# Nanobody substitutions against a DUF538 domain-containing protein

The target is a DUF538 domain-containing protein from Magnoliopsida.

Target sequence: MSLNTILTWSLVFFLFLTVSDQKPTAYDAVKSYNLPPGILPKGVVDYELNPKTGDFKVYFNGTCDFSIQSYQLKYKSTISGVISAGQVKNLKGVSVKVLFFWVNIVEVSLDGGDLDFSVGIASASFPAVDFEESPQCGCGFDCNGLLFSS

Starting nanobody, numbered sequentially along the chain: AVQLQASGGGFVQPGGSLRLSCAASGFLPNVVLSGWFRQAPGKEREFVSAILVVNDNTYYADSVKGRFTISRDNSKNTVYLQMNSLRAEDTATYYCARVGFPSARGGQKAGELIVWGQGTQVTVSS

Folding the sequences together gives this model.
Amino acid sequence: MSLNTILTWSLVFFLFLTVSDQKPTAYDAVKSYNLPPGILPKGVVDYELNPKTGDFKVYFNGTCDFSIQSYQLKYKSTISGVISAGQVKNLKGVSVKVLFFWVNIVEVSLDGGDLDFSVGIASASFPAVDFEESPQCGCGFDCNGLLFSS
Amino acid sequence: AVQLQASGGGFVQPGGSLRLSCAASGFLPNVVLSGWFRQAPGKEREFVSAILVVNDNTYYADSVKGRFTISRDNSKNTVYLQMNSLRAEDTATYYCARVGFPSARGGQKAGELIVWGQGTQVTVSS
Repeated sequence: MSLNTILTWSLVFFLFLTVSDQKPTAYDAVKSYNLPPGILPKGVVDYELNPKTGDFKVYFNGTCDFSIQSYQLKYKSTISGVISAGQVKNLKGVSVKVLFFWVNIVEVSLDGGDLDFSVGIASASFPAVDFEESPQCGCGFDCNGLLFSS
Repeated sequence: AVQLQASGGGFVQPGGSLRLSCAASGFLPNVVLSGWFRQAPGKEREFVSAILVVNDNTYYADSVKGRFTISRDNSKNTVYLQMNSLRAEDTATYYCARVGFPSARGGQKAGELIVWGQGTQVTVSS
């Protein structure tokens, strides 16, 4: 076996490994479970996903607060849960403000074109199409008003 | 239509006690918390106490902390406010509320649903 043959096989193996090591974005991973990417705000730094169990963690640089319609939302710097087709269960690190209190959102599910956010015994529903884009921390979906008003 | 009925108000001397009740006349789906508010004549309605349905965590305004206790009885669909060591400043109409999530579908405005009960008068005077 020549030295050039060994180097050639090593290069082919390296190229194969680099292609197979490409990691989808967190937003691509969410879409692969038939969920809109807007369930995650922009600014994901990294994530871990066990594709066999659906166990995941998502990392942000810090706490991410924003509003969708009249609901105030908070994402902690680390969120976790179990993702499956059309559903996230055992969600931790995501909260909605009710009156004066932050209440954990424990489940997100897609049902008949609606995205249901559950706090356990109660839920709120939104058209899933509203979440085709990811919200930004701070301004949510309404991020252009100040630039136009100068 | 679902109504909340607050009861148990009355006239009491300073240092006395009263227990308010808030019963729902029907089923209220999607409730996240129940609360008590009060309004004295010429003043804004102010927060008194709340209890989260999911875990029974309780919250109190500083002015009532240590004197008032909120609780609920799921079997009776009823929320209570035990008021001890009453003061003249506690004189107000007391309102109960249930807070939940409205349906936000088809581009309709979304917001937290607040259902108010009729008030019950509490008068603390010697």

All structures and outcomes here are computed rather than measured, so every effect on binding is a prediction.

## CDR1 and CDR2 on the target's hydrophobic surface

The first mutant, L33D, ranks far worse than the starting design. In CDR1, L33 rests against target V98, L99 and F101, whereas the aspartate version cannot be placed reliably on the target. Burying a charge among these nonpolar side chains probably costs too much. The start remains the working design.

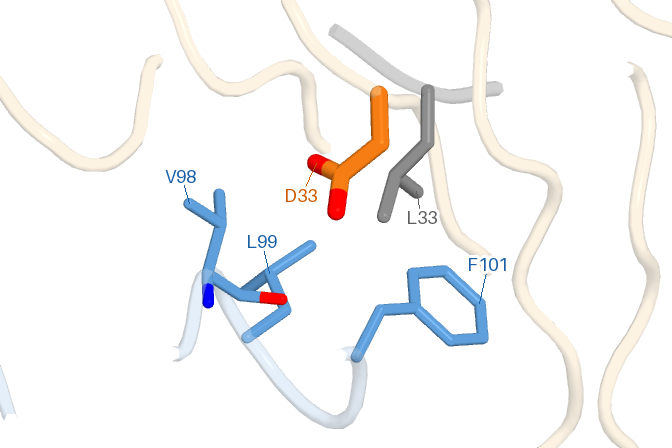
L33D beside target V98, L99 and F101, with the old side chain in gray, the new one in orange and target residues in blue. Throughout, dashed lines are the polar contacts of just the one model drawn; the description keeps to bonds found in a majority of the models.

V31A+L52Q is a far poorer predicted binder than the working design. V31 in CDR1 only grazes target I121 and A122, while L52 in CDR2 lies against target F101 and V103. The mutant has no dependable bound arrangement. A polar amide in place of the well-packed leucine is the likelier cause, though the pair does not separate the two effects.

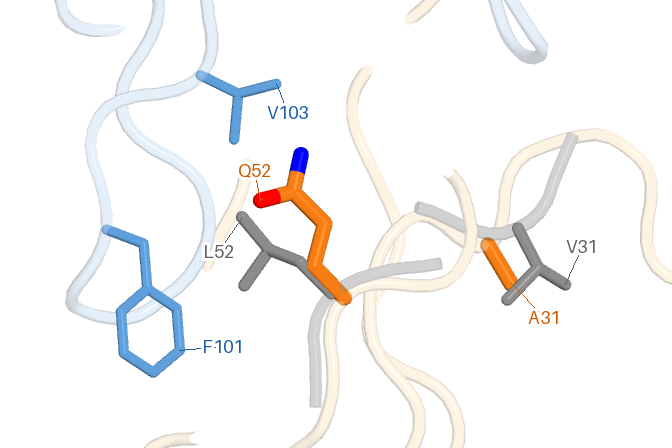
V31A+L52Q laid onto the earlier design's pose, with target F101 and V103.

V31I leaves the ranking about where it was and is not kept. Isoleucine, like valine, only skims target I121 and A122, although neighboring binder V32 gains contact with target V103. Position 31 seems too peripheral for an extra carbon to matter.

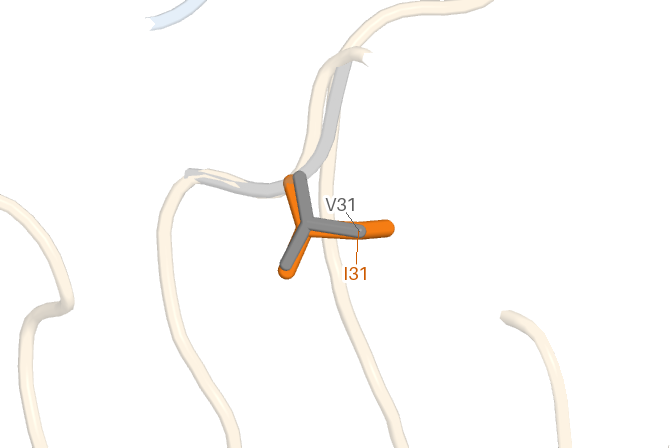
V31I, with no target residue near enough to be drawn.

With V31E+Y59L, the design ranks worse. E31 keeps only a faint contact with target A122, and L59 in CDR2 still meets target F101, as the tyrosine does. Elsewhere, binder F101 gains packing against target V96, and binder R105 a salt bridge to target D116. Losing an aromatic partner for target F101, or bringing a charge near a nonpolar patch, may outweigh those gains.

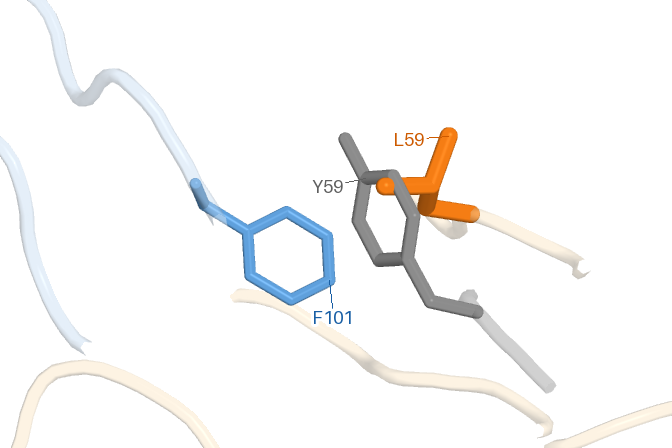
Y59L beside target F101.

## CDR3 and its surroundings

F101N+G111V ranks far worse. In CDR3, binder F101 spreads across target Y71, V98, V119, A122, S123 and A124, and the backbone of binder G111 hydrogen-bonds to target S70 and Y71. No trustworthy complex emerges for the mutant. Asparagine removes a broad nonpolar surface, and valine may crowd a closely approaching backbone; either could be responsible.

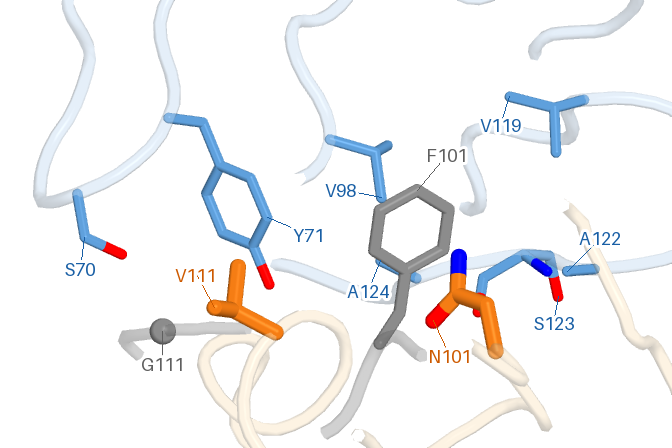
F101N+G111V among target S70, Y71, V98, V119, A122, S123 and A124.

The mutant A50I+R105Y is a poorer predicted binder. Position 50 in CDR2 contacts target F101 as either alanine or isoleucine. In CDR3, however, tyrosine gives up R105's salt bridge to target D114 and finds no lasting partner, and binder G111 loses its backbone hydrogen bond to target Y71. These polar losses are a plausible explanation, but the added bulk at 50 could also contribute.

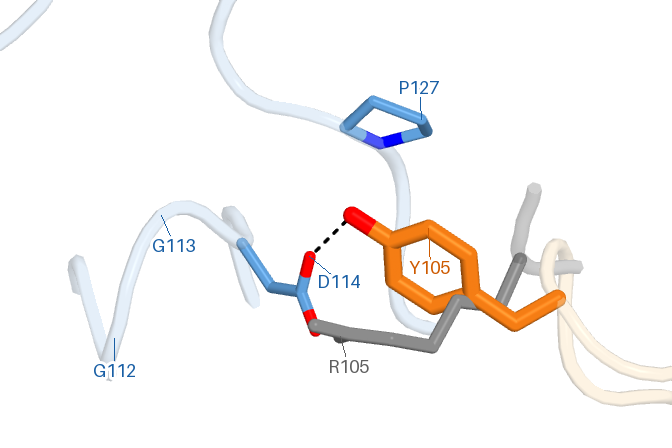
R105Y near target G112, G113, D114 and P127.

P102E ranks better and becomes the working design. This CDR3 proline only brushes target Y71, and glutamate makes similarly light contact with target Y71 and A124. The gains appear elsewhere: binder V32 now meets target V103, binder F101 meets target V96, and binder K109 meets target Q69. Removing proline's backbone constraint may let the loop settle more closely.

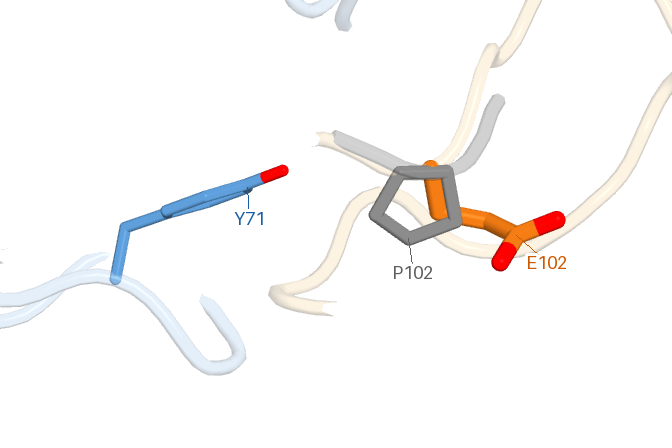
P102E beside target Y71.

On this background, G111W is a far poorer predicted binder. The glycine's backbone hydrogen-bonds to target Y71, and with tryptophan the nanobody has no convincing placement. This single substitution suggests that the site lacks room for a large side chain, or needs a backbone shape that glycine adopts easily. Either would also fit the earlier mutant containing G111V.

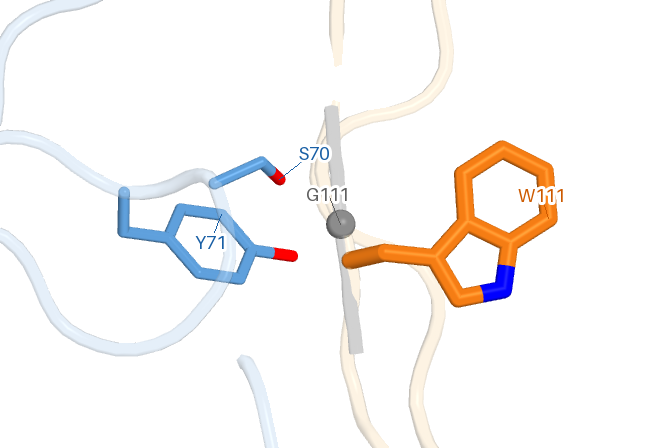
G111W beside target S70 and Y71.

## Contacts around target I121 and Q69

V54W ranks worse than the working design. Valine at this CDR2 position lightly touches target V119 and I121, while tryptophan presses against target V103 and I121. Meanwhile, binder V32 loses its contact with target V103. The large ring may win its own packing at a neighbor's expense.

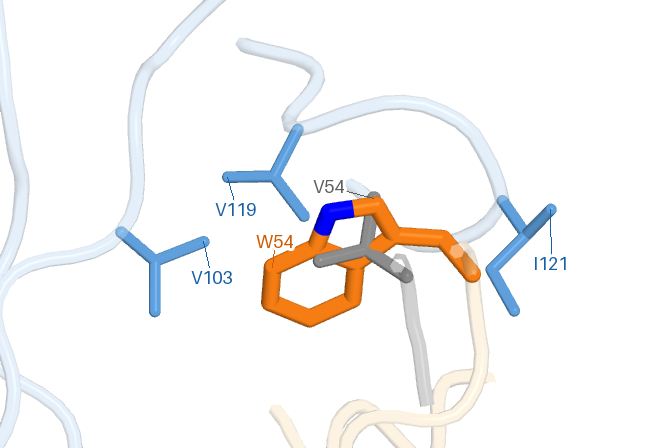
V54W with target V103, V119 and I121.

K109L makes a poorer predicted binder. Both lysine and leucine at this CDR3 position lie against target Q69, so the contacts do not explain the drop. A bulky, wholly nonpolar side chain may be a poor match for this polar loop.

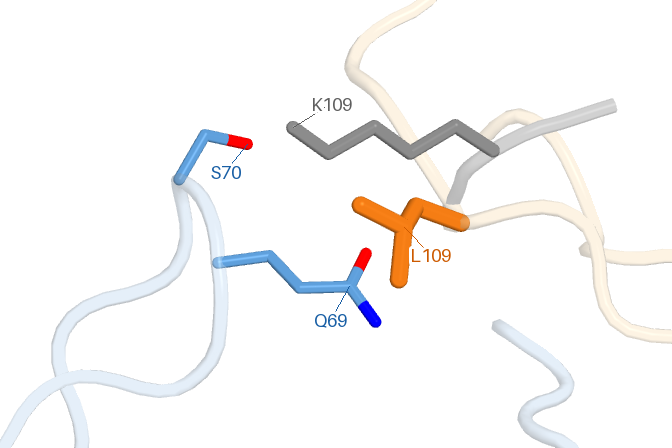
K109L beside target Q69 and S70.

Combining L52K+G111W gives a mutant that ranks far worse. In the working design, binder L52 contacts target V103 and the G111 backbone bonds to target Y71; the mutant's position on the target is uncertain. Lysine might be unwelcome on a hydrophobic patch, but G111W alone already causes a large drop, so little can be concluded about L52K.

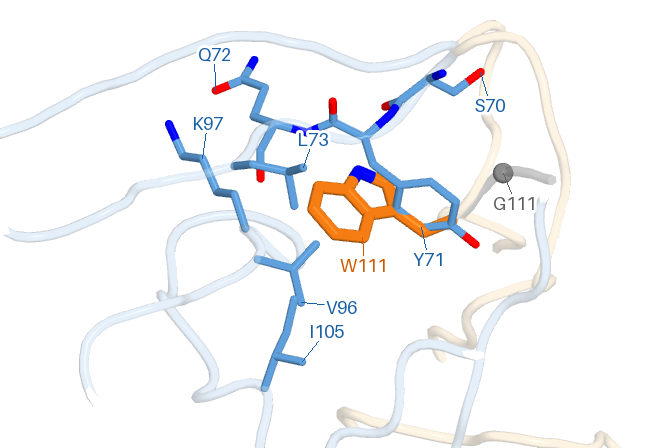
G111W, with the mutant laid onto the earlier design's pose, near target S70, Y71, Q72, L73, V96, K97 and I105.

V53L is a better predicted binder and joins P102E in the working design. Valine at this CDR2 position sits against target I121, whereas leucine only just reaches it. The side chain stays hydrophobic and its branch moves away from the backbone, but the contacts offer no explanation for the improvement.

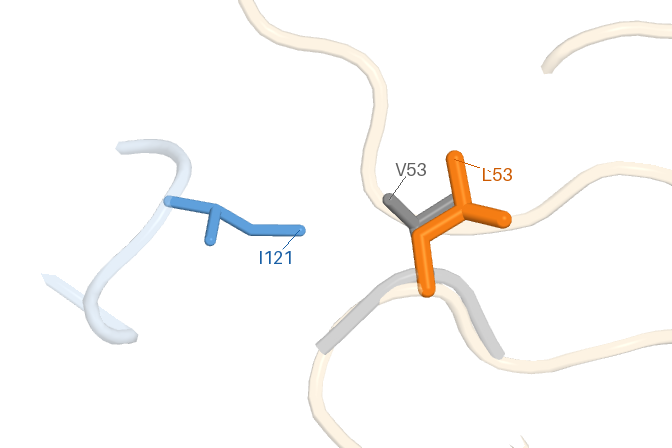
V53L beside target I121.

The neighboring substitution V54S ranks worse. In the current working design V54 packs against target I121, and serine keeps that contact. A small hydroxyl side chain is probably a poorer partner for isoleucine. Together with V54W, this suggests a preference for a modestly sized hydrophobic residue.

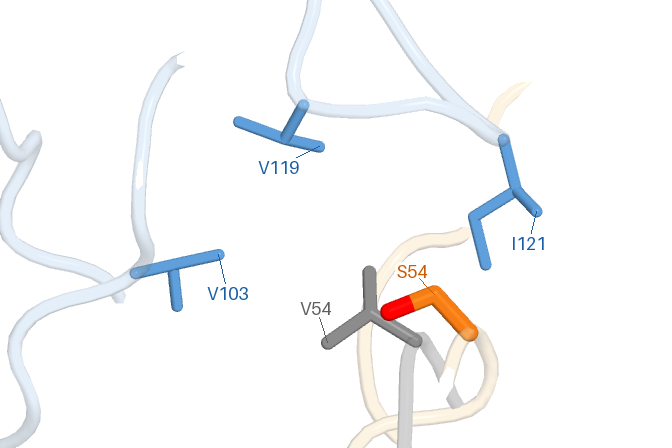
V54S with target V103, V119 and I121.

L53D+F101L ranks about level with the working design and is not carried forward. D53 grazes target I121 much as leucine does. Binder L101 holds on to target Y71, A122 and S123 but loses V96, V98 and V119, and binder L52 loses target V103. The unchanged rank is hard to explain from these losses. Leucine may preserve enough nonpolar surface at 101, and position 53 may be exposed enough to accept a charge, although the two effects could also offset each other.

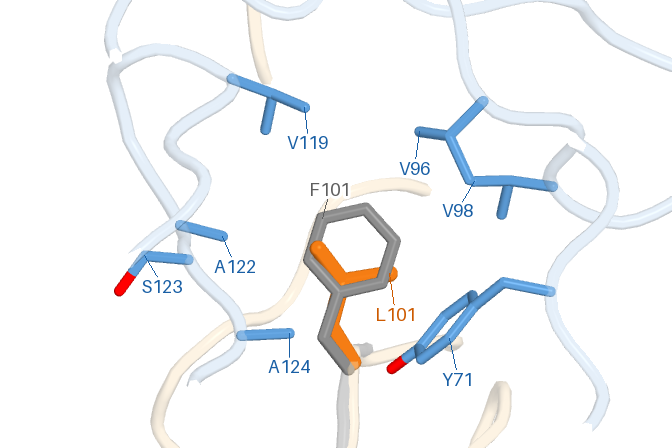
F101L among target Y71, V96, V98, V119, A122, S123 and A124.

## CDR3 along target Q69, S70 and K97

K109A makes little difference to the ranking. Lysine now lies along both target Q69 and S70, while alanine retains only a slight contact with Q69. Neither the long side chain nor its positive charge appears necessary.

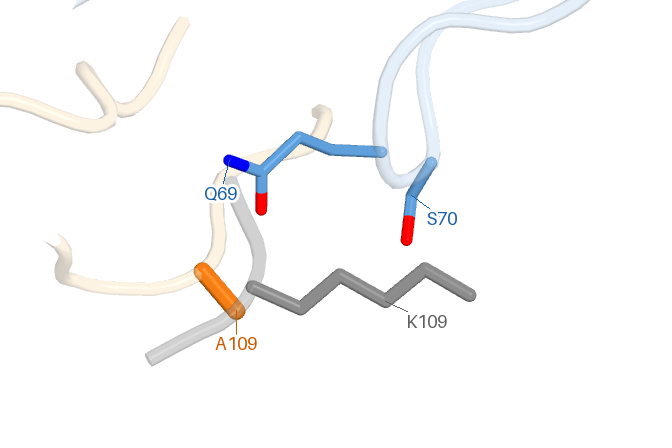
K109A beside target Q69 and S70.

K109Q is about as good a predicted binder as the working design. Glutamine keeps the packing against target Q69 and forms a hydrogen bond to target S70, and binder A110 gains contact with target F126. The new bond may bring little net benefit because it replaces bonds to water.

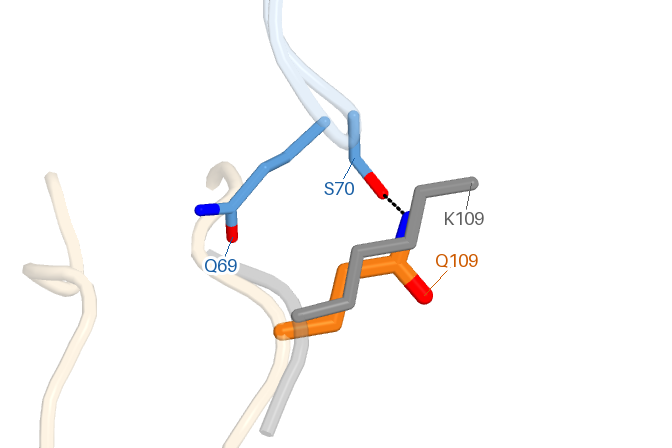
K109Q beside target Q69 and S70.

With K109T, the rank is essentially unchanged. Threonine makes only glancing contact with target Q69 and S70, where lysine packs more fully. The position thus seems to accept small or polar residues, with leucine the only tested replacement that ranks worse. The working design keeps K109.

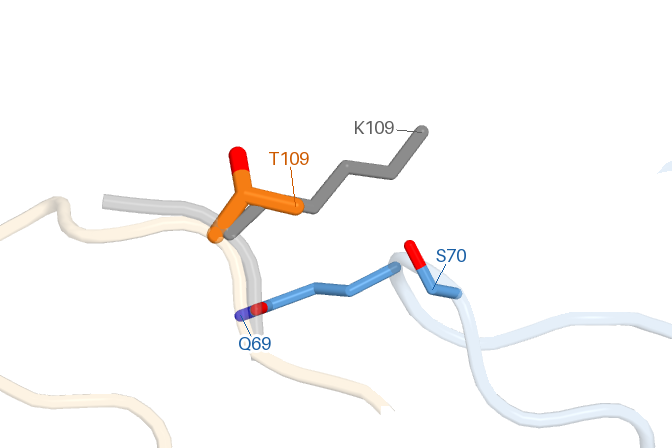
K109T beside target Q69 and S70.

G100A+E112N ranks better, and both CDR3 substitutions are kept. Binder position 100 has no consistent target contact as glycine or alanine. At 112, glutamate's hydrogen bond to the backbone of target L99 gives way to one from asparagine to the backbone of target K97. Binder N30 gains packing against target S123 and binder V54 against target V119, while binder A110 loses its packing against target Q69. Alanine may stiffen the loop, and the shorter, neutral amide may suit the target's strand, but neither substitution is tested alone.

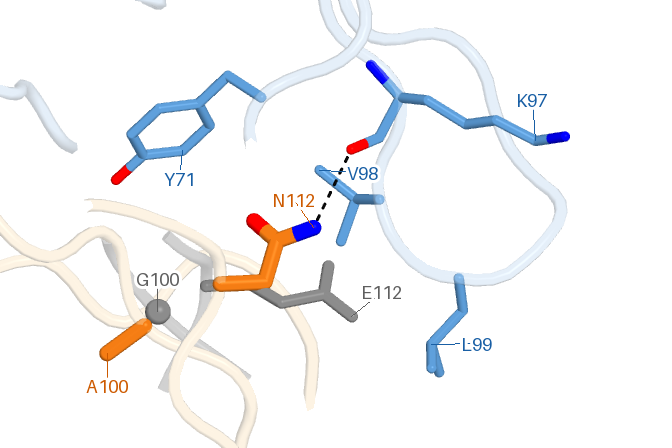
G100A+E112N with target Y71, K97, V98 and L99.

## The whole interface

The best design overall carries V53L+G100A+P102E+E112N. It ranks far better than the start, and its interface is predicted with confidence.

Final sequence: AVQLQASGGGFVQPGGSLRLSCAASGFLPNVVLSGWFRQAPGKEREFVSAILLVNDNTYYADSVKGRFTISRDNSKNTVYLQMNSLRAEDTATYYCARVAFESARGGQKAGNLIVWGQGTQVTVSS

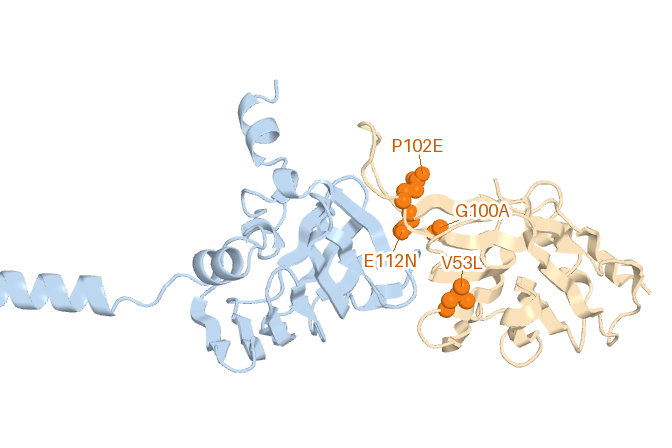
The final complex, with the target in pale blue, the binder in pale orange and side chains that differ from the start as orange spheres.

The predictions favor nonpolar cover for target V98, L99, F100, F101 and V103, supplied by binder V32, L33, F47, A50, L52, Y59 and V99. Leucine suits position 33, while the support for retaining A50, L52 and Y59 comes only from paired substitutions. Binder V54 extends this cover to target V119 and I121 and is preferred over both tryptophan and serine. Binder F101 spans the surface from target Y71 to S123; a hydrophobic residue seems appropriate there, with leucine tolerated alongside L53D.

Around this patch, the modeled CDR3 relies on hydrogen bonds involving backbone atoms. Binder E102 and G111 bond to target Y71, binder S103 and A104 to target S125, binder A110 to target Q69 and S70, and binder N112 to target K97. The predictions favor glycine at 111, glutamate over proline at 102, and A100 together with N112. They also favor leucine over valine at 53 and, less certainly, keeping R105.

The substitutions to avoid, on these predictions, are aspartate at binder position 33, bulk at 111, leucine at 109 and probably polar residues at 52 and 101. Conservative changes at 31, and small or polar residues at 109, are expected to do little for binding.